Scientist: The target is a cupin type-2 domain-containing protein from Dehalococcoidia.

Target sequence: MQVLLGPEDGVTNFVMRRFVLDPGAATPHHTHDWEHEVLILEGEGVVVSADDEHPVRPGNVVYVPPAEVHQFRNTGSGTFAMLCLVPMKGHA

Starting minibinder: SRIRIYDLEEVKRFAIKRYPEVYKEAFEEDLTEEEVEELFEEAARDPENIEELAKFADIFTKYSRNSPEGFIFLAYIASMIYEVLRRKQ

Modelled complex:
Amino acid sequence: MQVLLGPEDGVTNFVMRRFVLDPGAATPHHTHDWEHEVLILEGEGVVVSADDEHPVRPGNVVYVPPAEVHQFRNTGSGTFAMLCLVPMKGHA
Amino acid sequence: SRIRIYDLEEVKRFAIKRYPEVYKEAFEEDLTEEEVEELFEEAARDPENIEELAKFADIFTKYSRNSPEGFIFLAYIASMIYEVLRRKQ
Repeated sequence: MQVLLGPEDGVTNFVMRRFVLDPGAATPHHTHDWEHEVLILEGEGVVVSADDEHPVRPGNVVYVPPAEVHQFRNTGSGTFAMLCLVPMKGHA
Repeated sequence: SRIRIYDLEEVKRFAIKRYPEVYKEAFEEDLTEEEVEELFEEAARDPENIEELAKFADIFTKYSRNSPEGFIFLAYIASMIYEVLRRKQ
């Protein structure tokens, strides 16, 4: 994970982070009380909800509401990269 | 599941439409959608504007309505910031 914009840059309400997943890697399948906004930059993957998987590709924007169970998983053979935007309280 | 997936073009249009409202709330000044679009395109062309774009995004986040969709469209601004950051490398 790489923080691209955060408190050090003078922003106070959100953090922008870059995530990179190797083939077969995934984020935790979890929930929290803040939202995600995720832009897919490169590669092929899915966003996994409690009940379903949804394919995603570069140029897709994924909105994950507060309290929704979610996971991002690399389903491709290359790098899966994304920008994640969270409110400041979601940055820890 | 309430997870939603959009195309970036769809998000761009929402951001341009929403930003005049946010700007009016923050500064009590009017902008047209066309002016917003030109503002974003000009900012994206000049690497020196990255901090200004970040401040606009920060304001947008702060003054977004209590609608989940009102927050989602920050990704368009983020895409412009990312593109500028990539070009500087």

Colleague: All structures and effects here are computed rather than measured, with each outcome drawn from a comparison of predicted interfaces.

Scientist: What does the first step, I59->L in the binder's third helix, do?

Colleague: Predicted affinity is about the same. Neither isoleucine nor leucine keeps a contact with the target here, so moving the side chain's branch point probably matters little. The starting sequence remains the working design.

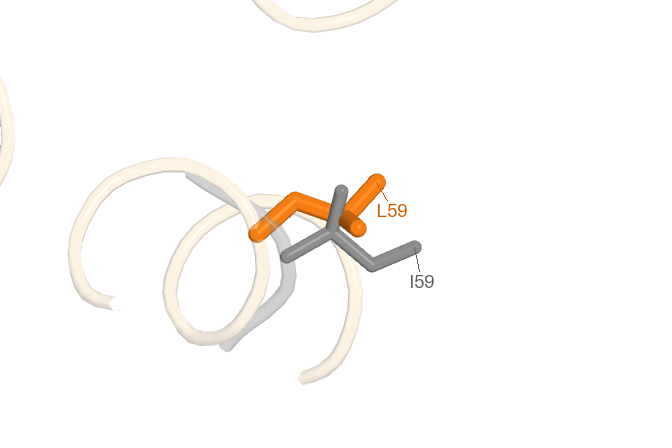
I59->L is shown with the old side chain gray and the new one orange; target residues, blue in close-ups, are too distant to appear. Here and below, any dashes link polar atoms that lie close in one sampled model; the text counts only contacts that most of the models share.

Scientist: What about L85->N, in the binder's fourth helix?

Colleague: The complex is predicted to be about as stable, so the swap is not kept. Leucine rests against target L4, while the polar asparagine finds no lasting partner. Binder R2 also loses a backbone hydrogen bond to target E68, and binder Y82 leaves target L83, at no evident cost.

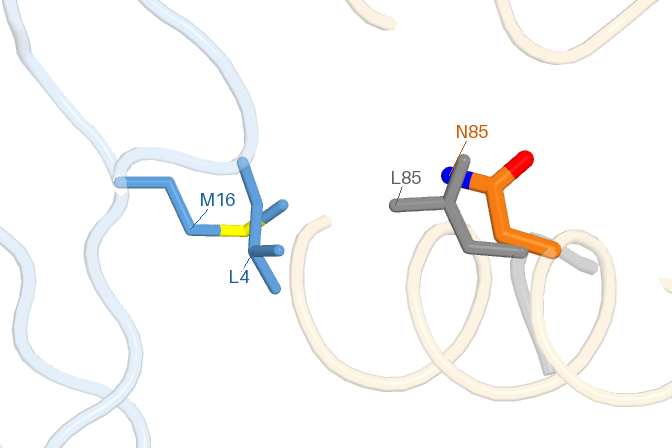
Binder L85->N is shown with target L4 and M16.

Scientist: And I72->V, earlier in that helix?

Colleague: It is expected to leave affinity essentially unchanged. Isoleucine lies against target E37 and Y63. The shorter valine meets target V61 and Y63, and its backbone hydrogen-bonds to E37. That looks like an even trade, and isoleucine stays.

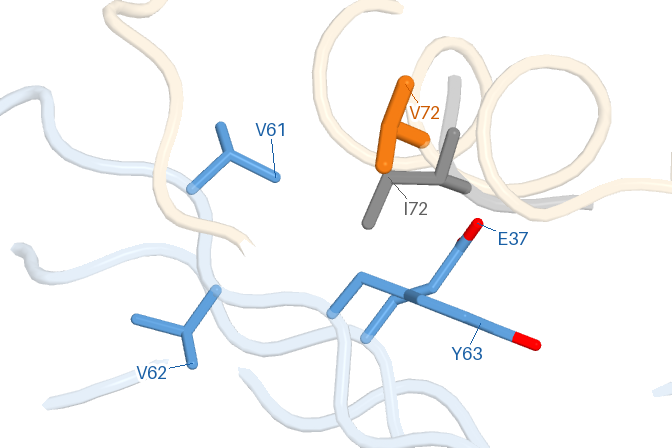
Binder I72->V is shown with target E37, V61, V62 and Y63.

Scientist: Suppose T61->S, P68->I and I72->A come together.

Colleague: Predicted binding holds level, and none is carried forward. Binder T61 sits against target N13 and F14, whereas serine only grazes N13. Positions 68 and 72 both lose target Y63, and A72 is left with a backbone hydrogen bond to target E37. The contacts don't explain why these losses are tolerated.

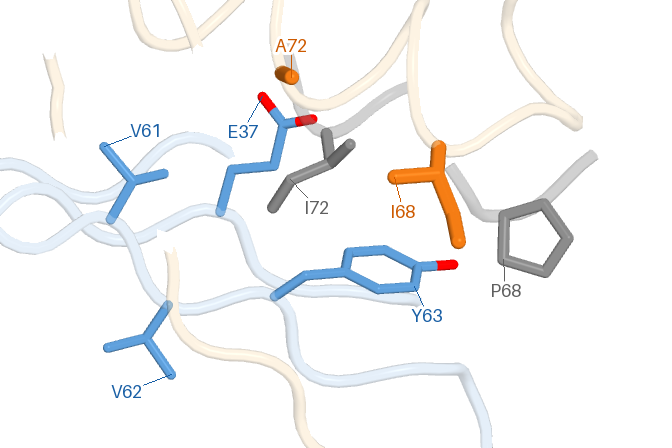
Binder I72->A and P68->I are shown with target E37, V61, V62 and Y63.

Scientist: How does the binder fare with L85->F?

Colleague: It is predicted to bind about as tightly as before. The aromatic ring leans on target L4 just as leucine does, so the added bulk gains no new partner. The working design is still the starting one.

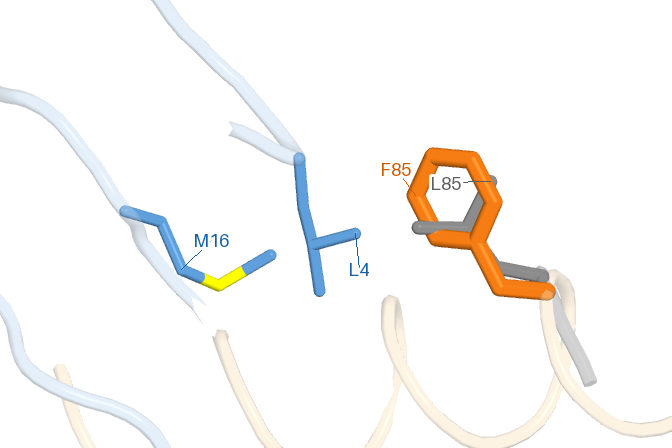
Binder L85->F is shown with target L4 and M16.

Scientist: What happens with A54->I, A75->V and L85->M?

Colleague: This step is predicted to stabilize the complex, and all three swaps enter the working design. In the third helix, A54 only brushes target L5, V11 and F14, while isoleucine settles against L5. In the fourth, V75 keeps alanine's packing against target E37 and V61, though not its backbone hydrogen bond to E37. The flexible M85 reaches target L5 and M16 as well as L4. Fuller coverage of that hydrophobic patch is a plausible reason, but no single swap can take the credit.

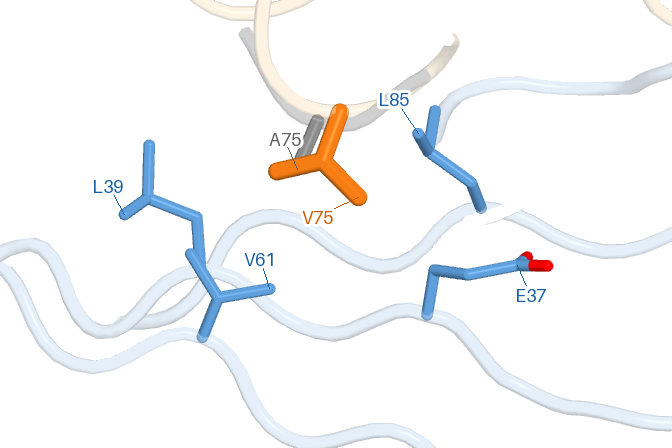
Binder A75->V is shown with target E37, L39, V61 and L85.

Scientist: What about F71->A, in the loop before the binder's fourth helix?

Colleague: No real change in affinity is expected. Phenylalanine touches target E35, E37 and Y63, and alanine retains the latter two. Binder I72 meanwhile picks up target V61, which may offset losing the ring. F71 stays.

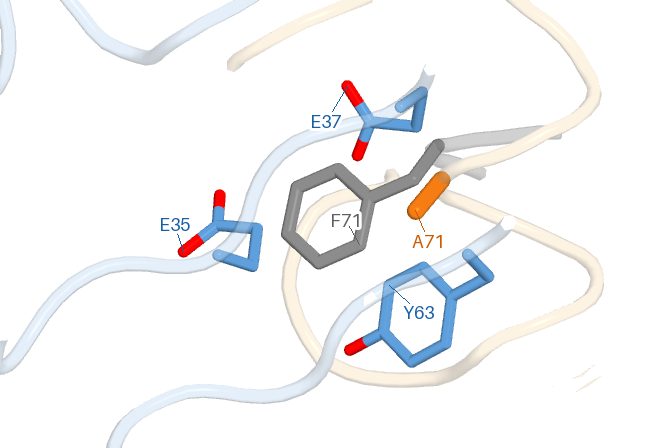
Binder F71->A is shown with target E35, E37 and Y63.

Scientist: And I50->L, D58->E and K62->E, all in the third helix?

Colleague: Together they leave predicted stability much as it is, and they are not adopted. Position 50 has no persistent target contact either way, and position 62 only skims target N13 with either charge. Glutamate at 58 preserves aspartate's hydrogen bonds to target T12 and N13, while its packing shifts from T12 to F14. The longer acid seems tolerated in this combination.

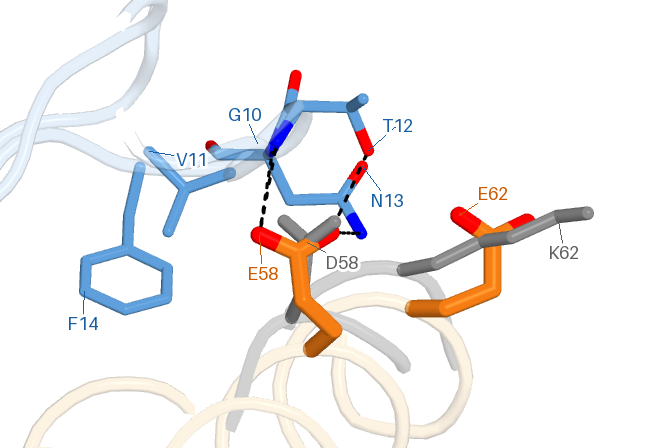
Binder D58->E and K62->E are shown with target G10, V11, T12, N13 and F14.

Scientist: What does the loop swap P68->G do?

Colleague: Modelled affinity stays about level. Glycine gives up proline's contact with target Y63, but binder I72 now meets that ring, and binder D7 forms a salt bridge with target R57. These shifts may cancel out. Proline is retained.

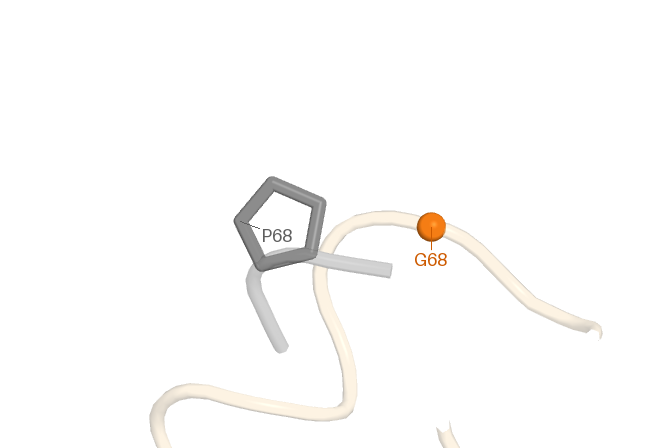
Binder P68->G is shown with the old binder laid onto the new pose and no target residue near enough to draw.

Scientist: How about L74->V, in the fourth helix?

Colleague: It is expected to enhance affinity, and it joins the working design. The position itself loses contact: leucine presses on target F14 and L85, while valine scarcely reaches that L85. Elsewhere, binder D58 gains target F14, and binder R65 forms a salt bridge with target E35. Binder F71 leaves target Y63 and gains a backbone hydrogen bond to target E37. The smaller side chain perhaps lets the surrounding residues seat better.

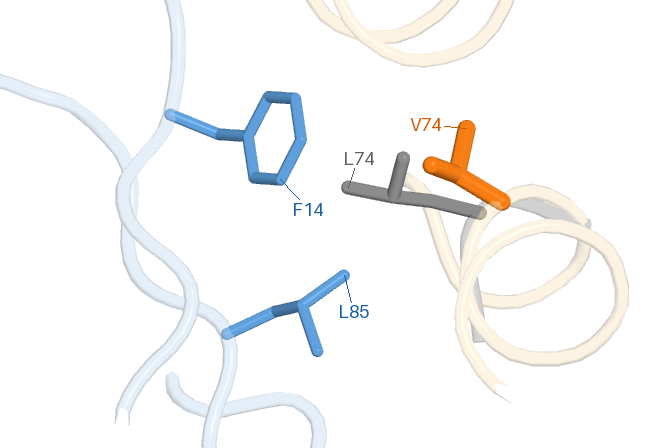
Binder L74->V is shown with target F14 and L85.

Scientist: What does D58->E do on its own?

Colleague: This variant is predicted to bind more weakly, so aspartate stays. Glutamate still lies against target V11, N13 and F14 and hydrogen-bonds to T12 and N13, but the bond from its own backbone to N13 disappears. Binder I81 gains target M16 and binder Y82 hydrogen-bonds to target R18, evidently without compensating. That backbone bond survives in the earlier, neutral combination, so the fit of the extra methylene may depend on its surroundings.

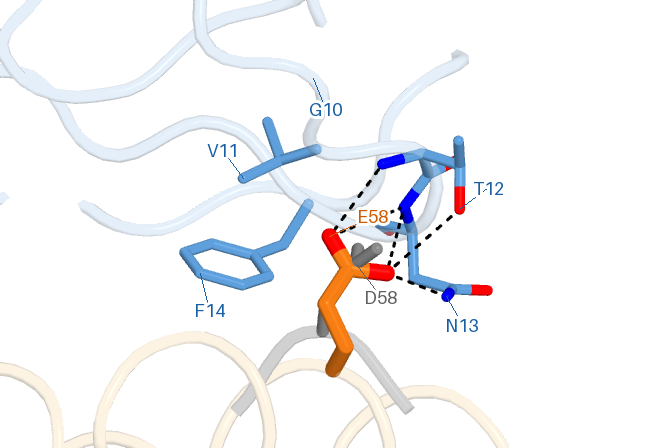
Binder D58->E is shown with target G10, V11, T12, N13 and F14.

Scientist: And D58->E alongside P47->T and Y82->E?

Colleague: The set is predicted to destabilize the complex and is dropped. Loop position 47 holds no target contact before or after. E58 loses target N13 and F14, keeping only V11 and T12. In the fourth helix, E82 forms a salt bridge with target R18, but loses tyrosine's contact with target L4 and puts a charge beside the hydrophobic L41 and L83. Binder R65 also loses target E35 and P87, although binder T61, F71 and V74 gain contacts. Either new glutamate could contribute to the result.

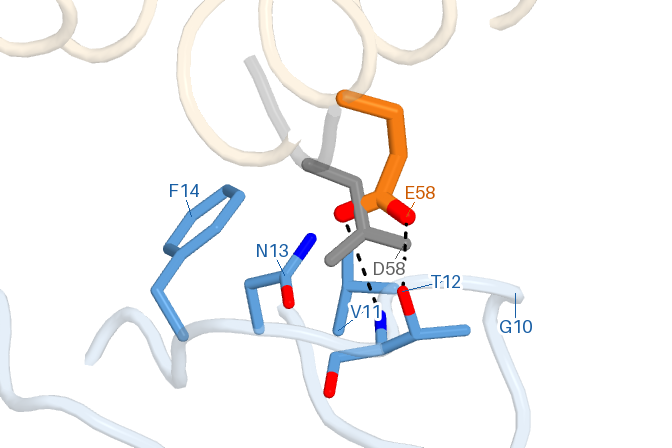
Binder D58->E, from this combination, is shown with target G10, V11, T12, N13 and F14.

Scientist: What comes of R2->Y, E69->M and V74->A?

Colleague: They are expected to reduce affinity, so the working design stands. Near the binder's N-terminus, tyrosine keeps the backbone hydrogen bond to target E68 but loses arginine's packing against target P65 and E68. In the loop, M69 lies against target Y63, which glutamate only brushes. A74 loses valine's light touch on target L85, while binder D58 leaves target F14 and binder F71 leaves target E35. Alanine may be too small, but these swaps cannot be separated.

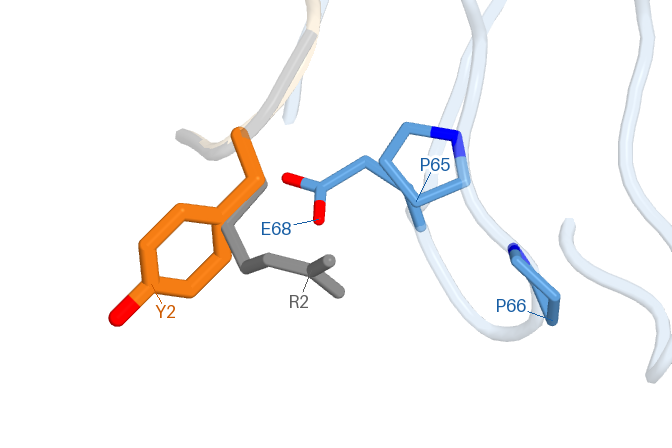
Binder R2->Y is shown with target P65, P66 and E68.

Scientist: What about L8->Y, in the first helix?

Colleague: Weaker binding is predicted, and leucine stays. The backbone hydrogen bond with target G59 survives, but the side chain leaves target L39 and rests on G59 instead. Leucine against leucine is a good hydrophobic match, which the larger, more polar tyrosine probably cannot reproduce here.

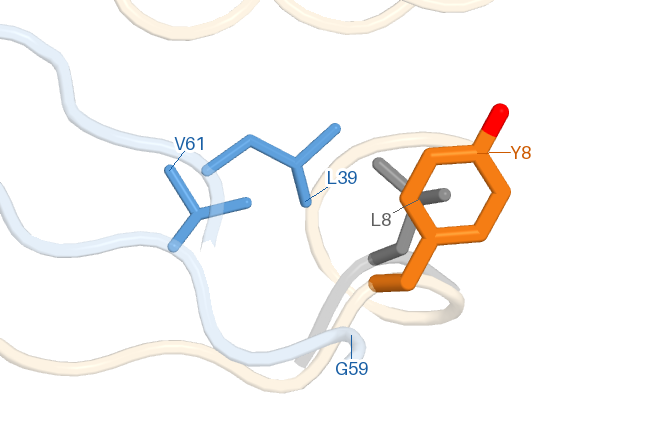
Binder L8->Y is shown with target L39, G59 and V61.

Scientist: And E48->D?

Colleague: The predicted effect on stability is negligible. Neither acid engages the target from this binder loop. A hydrogen bond appears between binder Y82 and target R18 without apparent benefit, and the swap is not kept.

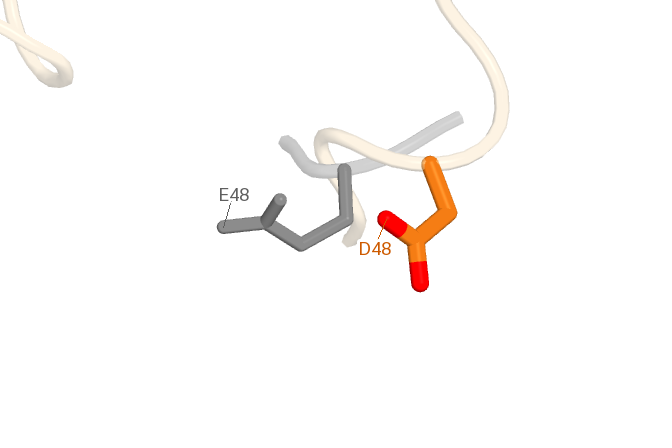
Binder E48->D is shown with no target residue close enough to draw.

Scientist: How does P68->H turn out?

Colleague: It is predicted to destabilize the complex, so proline remains. Histidine sits against target Y63, which proline only grazes in the working design. However, binder D58 loses target F14, and binder R65 loses both its salt bridge with target E35 and its contact with target P87. Isoleucine and glycine, tolerated in earlier backgrounds, do not engage Y63, so accommodating histidine there may displace its neighbours.

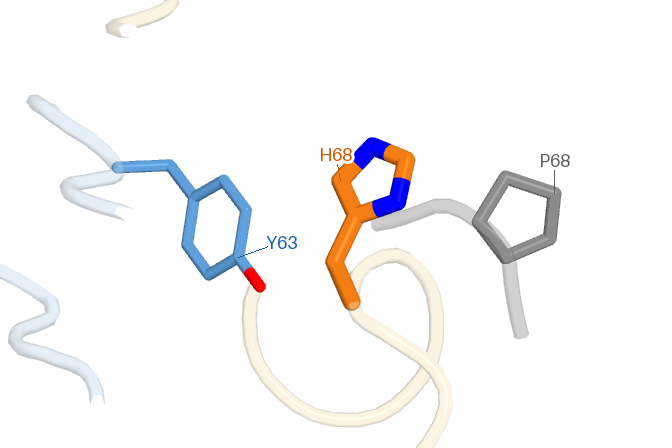
Binder P68->H is shown with target Y63, the old binder laid onto the new pose.

Scientist: Which design is best overall?

Colleague: The one carrying A54->I, L74->V, A75->V and L85->M. It is predicted to bind far more tightly than the start, and its interface is modelled with confidence.

Final sequence: SRIRIYDLEEVKRFAIKRYPEVYKEAFEEDLTEEEVEELFEEAARDPENIEELIKFADIFTKYSRNSPEGFIFVVYIASMIYEVMRRKQ

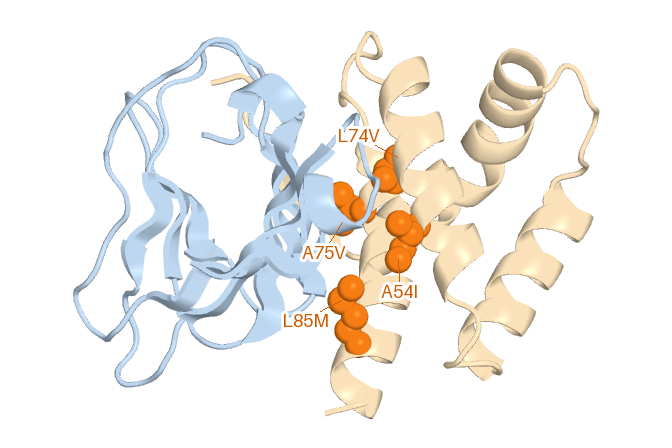
The whole final complex is shown with the target pale blue, the binder pale orange and the side chains that differ from the start as orange spheres.

Scientist: So what does this target want from a binder?

Colleague: The predictions favor a short strand whose R4 and Y6 backbones pair with target Y63 and V61, followed by leucine at 8 against target L39. They favor aspartate at binder 58 for hydrogen bonding to target T12 and N13, and a loop that lets binder R65 reach target E35. Hydrophobic I54, I81 and M85 cover target L4, L5 and M16, while binder Y82 spans target L4, R18, L41 and L83. Valine suits binder 74, and V75, favored together with I54 and M85, sits against target E37 and V61.

They argue against tyrosine at binder 8, histidine at 68 and a lone glutamate swap at 58. Glutamate at 82, tyrosine at 2 and alanine at 74 are suspect only as parts of combinations. A swap's own contacts are an incomplete guide, since predicted affinity can rise when it touches less and fall when it touches more.